Mutating a nanobody against a Sphingomonas protein

The target is a short chain dehydrogenase-like proteobacteria domain-containing protein from Sphingomonas.

Target sequence: MRLILSERDDIAACVRDARARLGTDDSLVVVIRESSDSLFAARARALIAPLAIEAAPLTRINAVLSHNGARAADVEAAISYLETALSTTGQIVEIR

Starting nanobody, numbered sequentially along the chain: QVQLVESGGGLVQPGGSLRLSCAASGFTLSKYYVGWFRQDPGKEREFVAALFWSTGTTAYADSVKGRFTISRDNAKNTLYLQMNNPKPEDTAVYYCARETRILSRRDPESYGYWGQGTQVTVSS

The predicted pose of the binder on its target:
């Protein structure tokens, strides 16, 4: 399952709502796009590890940070990888 | 058969108020965003507001924040949009929608179920 964040989103609240929709064998990939609000991306990066710790071991939480100019195919491949990587949690994959 | 049915559209004066309703039948809302979108002829659908059904977590477009309020009645399986202090630029067809797979509450492409729409016209 994937969660796409906007710069106006309360990151922790959005992750909590997304977790309510996950089953016991599901994982969450948080998709973060680089924006004009540099604090939003930095805040989102800082929250992935603690949110993943909080959700372990039942739910894996990983993130993809898409920088300006990143190809959509590379972003999609990273999301698909993290959705299926059963041993991976708290990871941020950055796509340039 | 799943359905979303909007009602309550019409003509409203600037500074007045109007409440839209969206009755849902035939499917669960409990773990989904349900939202309002609007569209002018020849333009793409624009996000207005969304609500996560079980928690009540809300989001608003900047253009309507402080003026519009999204709410729900769980017993009636009905979503509402209270439109206070409407402006001429709020004139549009308003659609109710439920999110499907991707949790992108502001993106109309993440919504797979749509109502038929209700016209709101703010006189100038």
């Amino acid at each position: 399952m994937r969660l796409i964040l906007s710069e106006r989103d309360d990151i922790a609240a959005c992750v909590r709502d997304a977790r309510a929709r996950l089953g016991t064998d599901d994982s969450l990939v948080v998709v973060i796009r680089e924006s004009s609000d540099s604090l939003f991306a930095a805040r989102a990066r800082a929250l992935i590890a603690p949110l993943a710790i909080e959700a372990a071991p039942l739910t894996r939480i990983n993130a993809v940070l898409s920088h300006n100019g990143a190809r959509a195919a590379d972003v999609e491949a990273a999301i698909s990888y993290l959705e299926t990587a059963l041993s991976t949690t708290g990871q941020i994959v950055e796509i340039r | 058969q799943v359905q979303l049915v909007e009602s309550g559209g019409g003509l409203v004066q600037p500074g007045g108020s109007l409440r839209l309703s969206c009755a849902a039948s035939g499917f669960t809302l409990s773990k989904y965003y349900v939202g309002w979108f609007r569209q002018d002829p020849g333009k793409e659908r624009e996000f207005v507001a969304a609500l996560f059904w079980s928690t009540g977590t809300t989001a608003y477009a900047d253009s309507v924040k402080g003026r519009f309020t999204i709410s729900r009645d769980n017993a009636k399986n009905t979503l509402y949009l209270q439109m206070n202090n409407p402006k001429p630029e709020d004139t549009a067809v308003y659609y109710c929608a439920r999110e499907t797979r991707i949790l992108s509450r502001r993106d109309p492409e993440s919504y797979g179920y749509w109502g038929q729409g209700t016209q709101v016209t703010v006189s100038s």

All structures here are predicted, and the binding outcomes are computed from their interfaces rather than measured.

Problem 1. The starting nanobody is the reference. Its CDR3 residue Arg101 only grazes Arg21 on the target's helix. What does R101I do?

Solution. The mutation is predicted to be harmful, and no reliable pose emerges. So faint an original contact does not explain the loss.

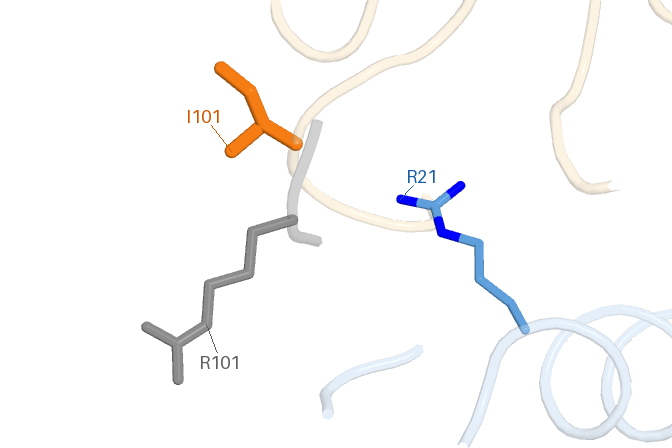
R101I near target Arg21, with the old side chain gray, the new one orange and target residues blue. Each close-up shows one of several predicted models, with close polar atoms joined by dashes; the text goes by what most predictions agree on, which may be fewer bonds.

Problem 2. In CDR2, Thr55 hydrogen-bonds to Asp17 on the target's helix. How does T55Y fare?

Solution. It is predicted to be very harmful, leaving the binding position uncertain. Tyrosine keeps a hydroxyl, but its long ring probably cannot place it where threonine does.

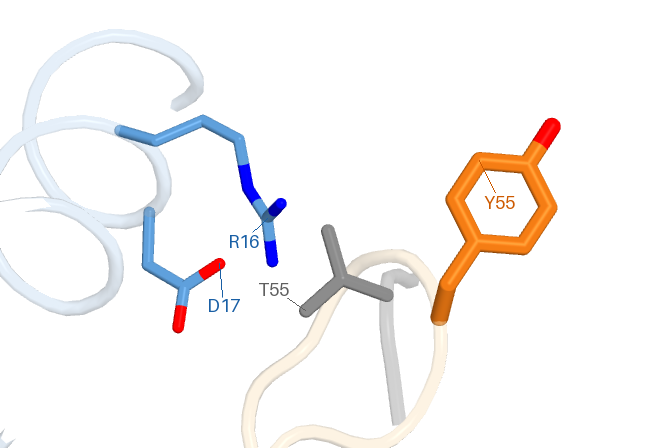
T55Y laid onto the earlier pose, with target Arg16 and Asp17.

Problem 3. Arg105 in CDR3 forms a salt bridge with Asp9 in a target loop. What follows from R105K?

Solution. This step is predicted to be harmful and gives no dependable pose. Lysine is also positive, so charge alone apparently does not decide what fits here.

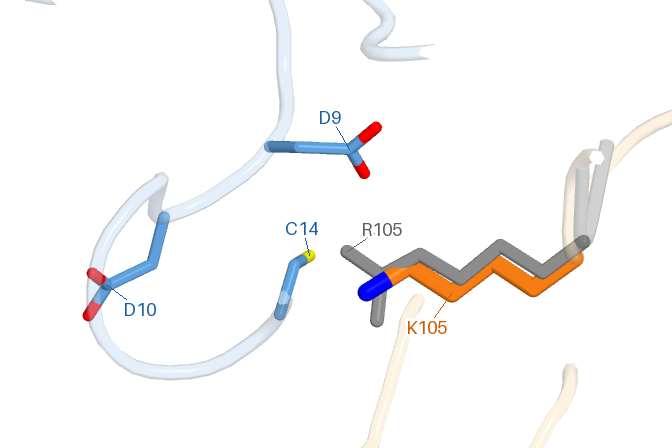
R105K with target Asp9, Asp10 and Cys14.

Problem 4. Ile102 in CDR3 lies against Arg2 and Ile4 of the target's strand. What is the effect of I102E?

Solution. I102E is predicted to be helpful and becomes the reference. Glu102 still rests on Arg2 and adds a salt bridge to it. That charge pairing plausibly outweighs the loss of Ile4 packing and of several contacts with the helix, including binder Tyr33's hydrogen bond to Asp17.

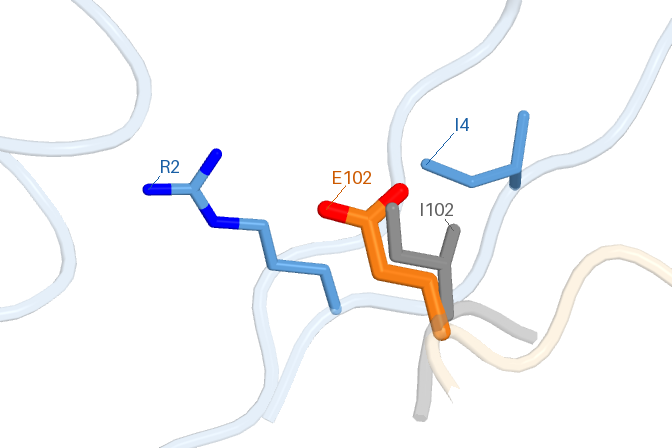
I102E with target Arg2 and Ile4.

Problem 5. Tyr33 in CDR1 now only brushes target Leu3, Cys14 and Asp17. What happens with Y33V?

Solution. The change is predicted to be very harmful, with no trustworthy placement. The light contacts hardly account for this, though the ring may support neighbouring binder loops.

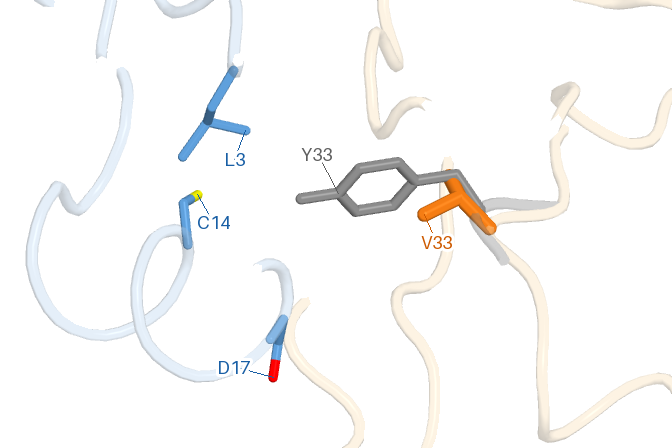
Y33V laid onto the earlier pose, with target Leu3, Cys14 and Asp17.

Problem 6. Thr55 hydrogen-bonds to and rests on target Asp17, while Glu102 pairs with target Arg2. How do T55I and E102Y fare together?

Solution. The pair is predicted to be very harmful, and the pose becomes unclear. A hydroxyl and a negative charge disappear at once, so either could be responsible.

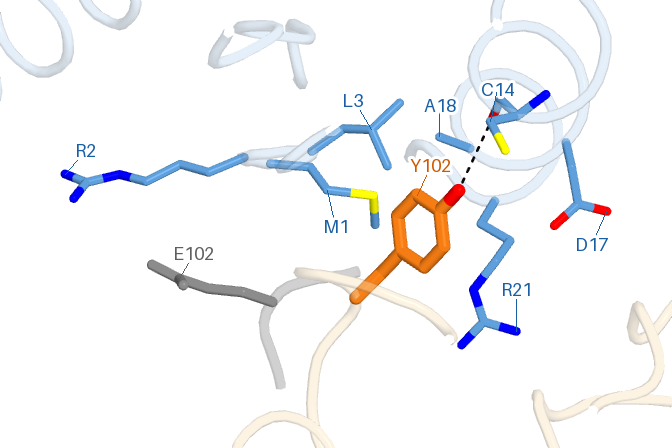
E102Y with target residues including Arg2, Asp17 and Arg21.

Problem 7. In CDR3, Glu99 forms a salt bridge with target Arg21, and Arg101 has a backbone hydrogen bond with it. What do E99D and R101K do?

Solution. Together they are predicted to be helpful, and both enter the reference. Asp99 keeps the salt bridge, while Lys101 only skims Arg21. The shorter acid may hold Arg21 more snugly, but neither mutation can be credited separately.

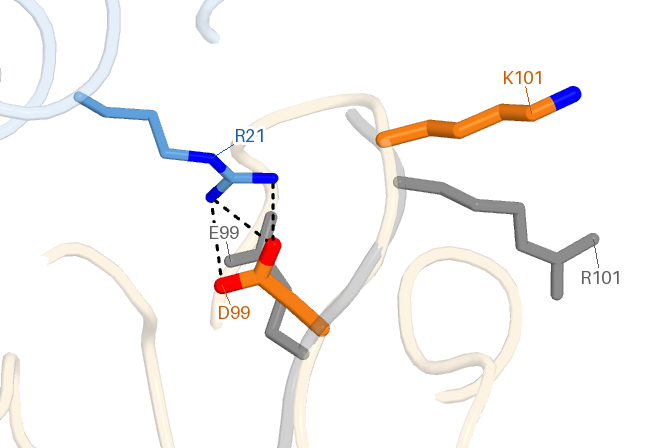
E99D and R101K with target Arg21.

Problem 8. Leu103 in CDR3 nestles against target Met1, Leu3, Ala18 and Arg21, and its backbone hydrogen-bonds to those of Arg2 and Ile4. Thr55 still holds Asp17. What comes of T55S with L103I?

Solution. Conservative as they look, these mutations are predicted to be very harmful, yielding no convincing pose. Serine lacks threonine's methyl and isoleucine branches closer to the backbone, so packing could suffer at either site.

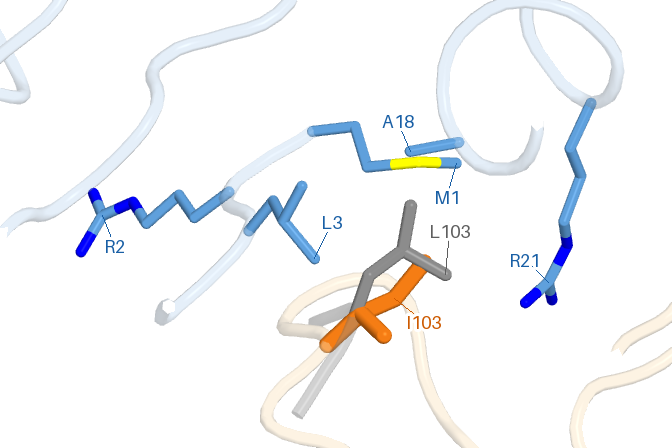
L103I with target Met1, Arg2, Leu3, Ala18 and Arg21.

Problem 9. Leu103 spans the target's strand and helix. What does L103I do alone?

Solution. It is predicted to be harmful, though less so than the pair. Ile103 keeps the backbone bonds and the packing on Met1 and Leu3, but loses Ala18 and Arg21. In this version of the loop, it seems to fall short of the helix.

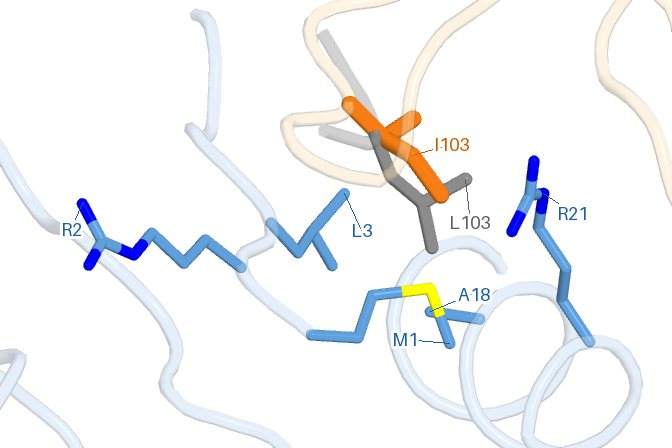
L103I alone, with target Met1, Arg2, Leu3, Ala18 and Arg21.

Problem 10. Lys31 in CDR1 leans on target Ala20 and Arg21, and Lys101 grazes Arg21. How do K31F and K101E fare?

Solution. The combination is predicted to be harmful. Phe31 keeps the same partners, and Glu101 only brushes Met1, Arg2 and Arg21. Binder Tyr33 regains its bond to Asp17, but Thr57 loses its own and Arg105 loses its salt bridge to Asp9. These shifts may matter, but cannot be traced to one mutation.

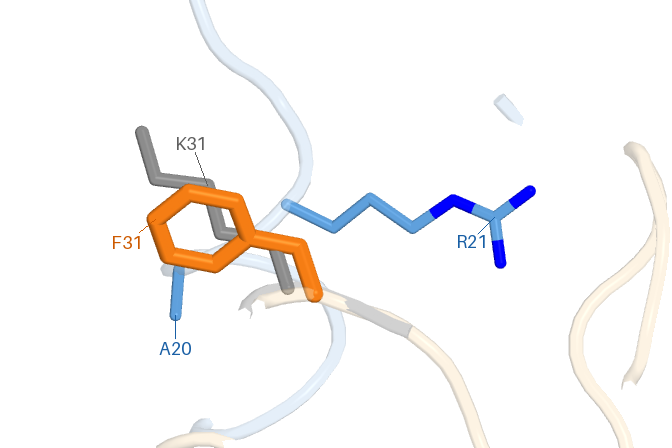
K31F with target Ala20 and Arg21.

Problem 11. Thr100 in CDR3 makes only faint contact with target Arg21. What does T100G do?

Solution. It is predicted to be harmless, with no clear gain, so the reference stays. Gly100 is similarly peripheral, suggesting the side chain contributes little. Elsewhere, binder Tyr33 gains a bond to Asp17 while Arg105 loses its bridge to Asp9.

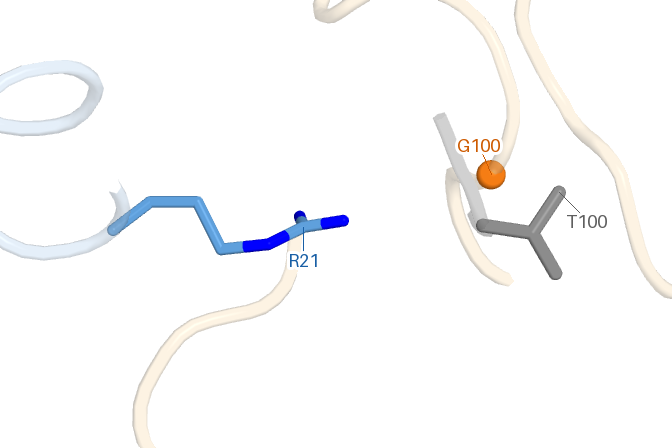
T100G with target Arg21.

Problem 12. Arg106 in CDR3 forms a salt bridge with target Asp9 and lies against Arg8, despite their like charges. What is the result of R106A?

Solution. R106A is predicted to be very harmful, and no firm pose remains. The salt bridge and packing are probably worth more than any repulsion that alanine relieves.

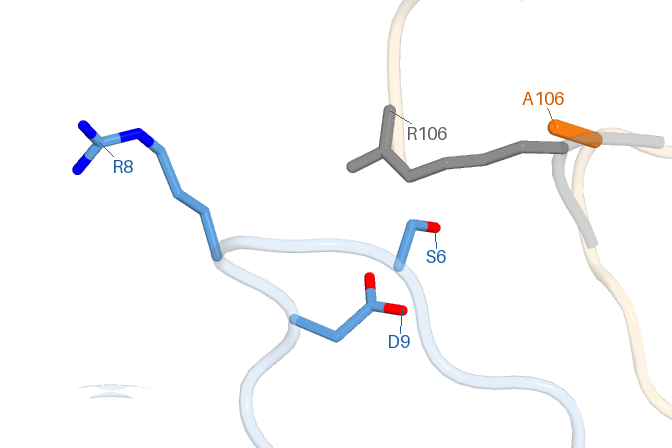
R106A with target Ser6, Arg8 and Asp9.

Problem 13. Thr100 grazes target Arg21, Leu103 spans strand and helix, and Arg105 pairs with target Asp9. What do T100G, L103I and R105I do together?

Solution. The trio is predicted to be helpful and is carried forward. Gly100 makes a backbone hydrogen bond with Arg21, and Ile103 now reaches all of leucine's partners. Ile105 gives up the salt bridge and lightly touches Ile4, Asp9 and Cys14. Glycine's flexibility may let the loop settle around Ile103, but R105I is not tested alone, so the gain belongs to the combination.

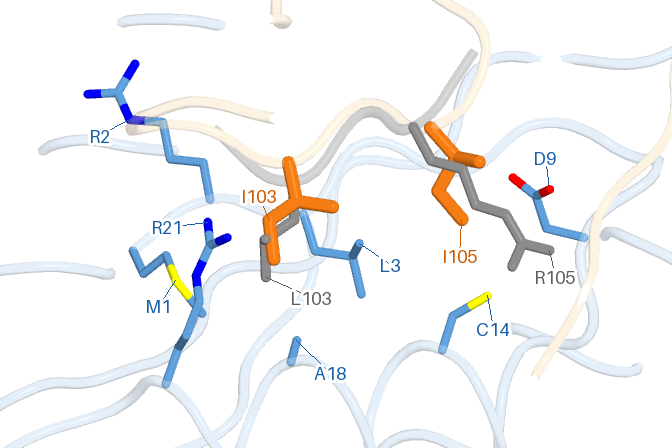
L103I and R105I with target residues including Leu3, Asp9, Cys14 and Arg21.

Problem 14. In the new reference, Glu102 rests on target Arg2 and Ile4, and Thr55 still bonds to Asp17. How do T55V and E102D fare?

Solution. This step is predicted to be harmful. Val55 has no lasting target contact, the shorter Asp102 packs only against Arg2, and binder Lys31 leaves Ala20 and Arg21. The grip on both helix and strand appears to loosen.

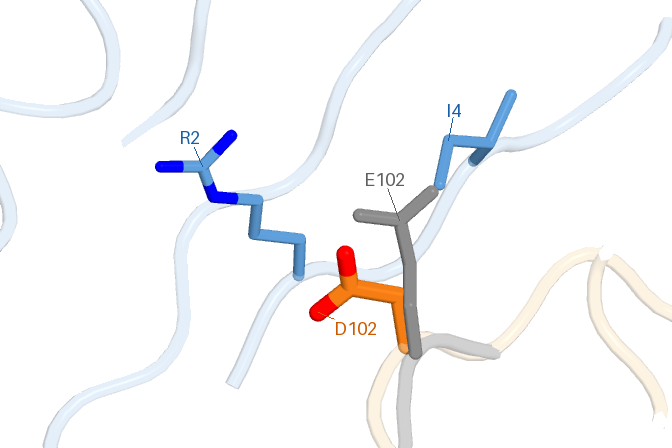
E102D with target Arg2 and Ile4.

Problem 15. What does T55V do by itself, at the threonine that holds target Asp17?

Solution. Alone it is predicted to be very harmful, more so than with E102D. Val55 again lacks a steady partner. Binder Lys31 and Tyr32 lose their packing on the helix, while Tyr33, Phe52 and Trp53 find new contacts there. Valine has threonine's shape without its hydroxyl, so that group probably helps position the binder.

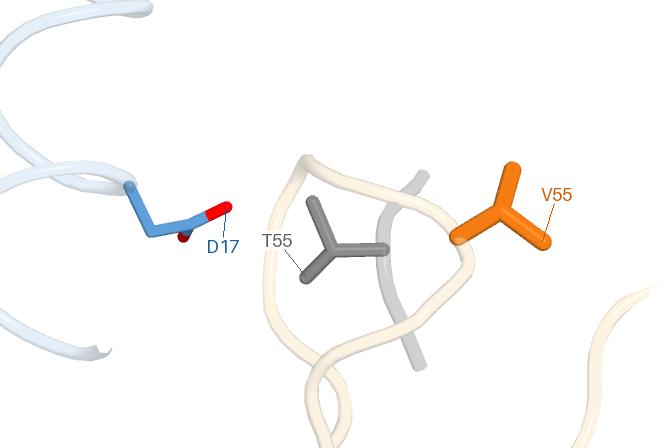
T55V with target Asp17.

Problem 16. Ile103 packs against target Met1, Leu3, Ala18 and Arg21, with backbone bonds to Arg2 and Ile4. What follows from I103M?

Solution. The mutation is predicted to be harmful. Met103 keeps all these contacts, so they do not explain the drop. A flexible, unbranched chain may fill the space less firmly.

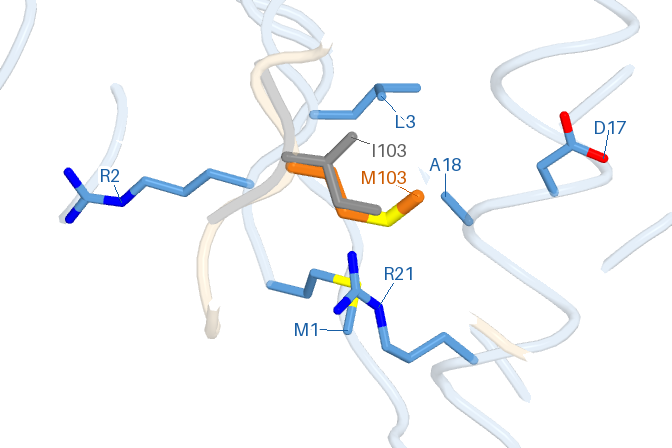
I103M with target residues including Met1, Leu3, Ala18 and Arg21.

Problem 17. Lys101 lightly touches target Met1 and Arg21. What is the effect of K101S?

Solution. K101S is predicted to be harmless but no better, and is not kept. Ser101 makes the same faint contacts, suggesting that neither length nor positive charge is needed here.

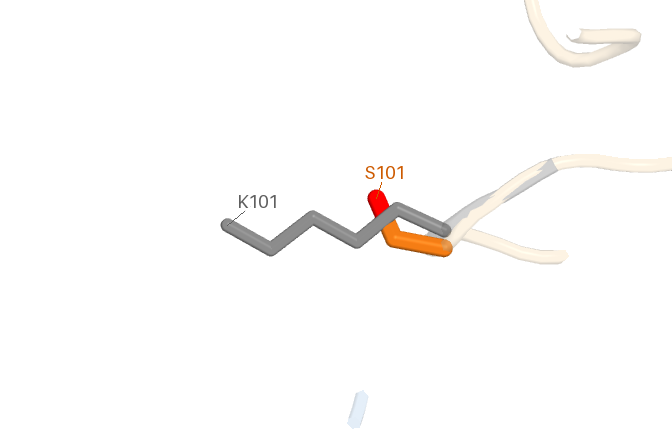
K101S, with no target residue close enough to be drawn.

Problem 18. Phe52 in CDR2 lies on target Asp17 and Ala20. In CDR3, Ser104 rests on target Ile4, and Arg106 engages Arg8 and Asp9. What do F52I, S104N and R106F do?

Solution. Together they are predicted to be very harmful, with no credible pose. Losing Arg106 could be enough, as R106A suggests, so the other two cannot be judged individually.

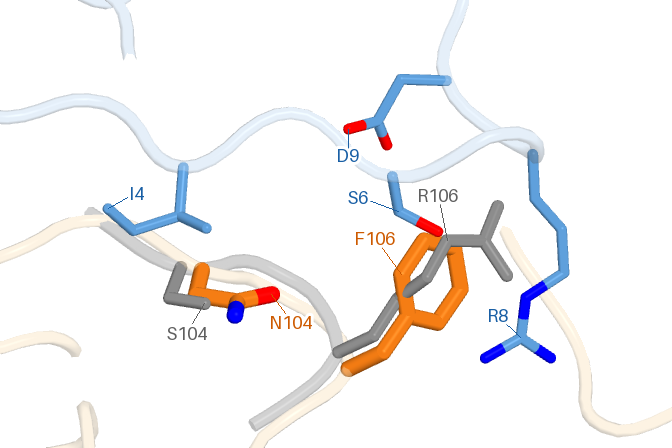
R106F and S104N with target Ile4, Ser6, Arg8 and Asp9.

The best design is the reference from step 13, carrying E99D, T100G, R101K, I102E, L103I and R105I. It is predicted to be much better than the start, although its interface is modelled with only moderate confidence.

Final sequence: QVQLVESGGGLVQPGGSLRLSCAASGFTLSKYYVGWFRQDPGKEREFVAALFWSTGTTAYADSVKGRFTISRDNAKNTLYLQMNNPKPEDTAVYYCARDGKEISIRDPESYGYWGQGTQVTVSS

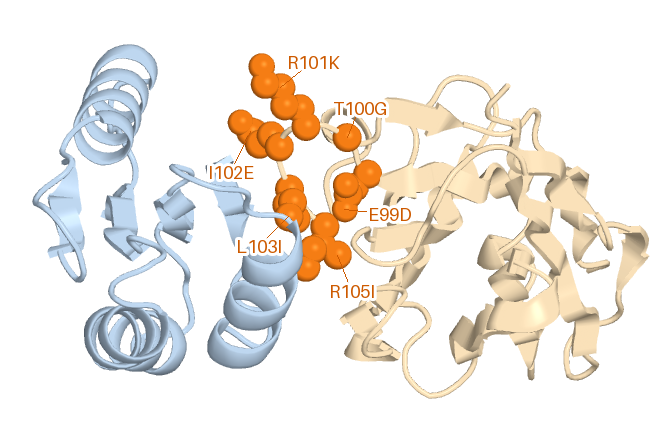
The final complex, with the target pale blue, the binder pale orange and the mutated side chains as orange spheres.

Against this target, the predictions favor a CDR3 that pairs backbone to backbone with the strand at Arg2 and Ile4. Binder position 103 suits a branched hydrophobic side chain reaching both strand and helix, with isoleucine favored only alongside Gly100 and Ile105. Glutamate at 102 suits the surface by Arg2, although its salt bridge is absent from the final model.

On the target's helix, the models favor an acid at binder position 99 facing Arg21 and threonine at 55 bonding to Asp17, supported by Lys31, Tyr32, Phe52 and Thr57. At the target's loop, binder Arg106 pairs with Asp9 and framework Asp62 with Arg8. The predictions argue against replacing Thr55 or Arg106, shrinking Tyr33 to valine, or using methionine at 103. Position 101 tolerates lysine or serine, while isoleucine there is disfavored.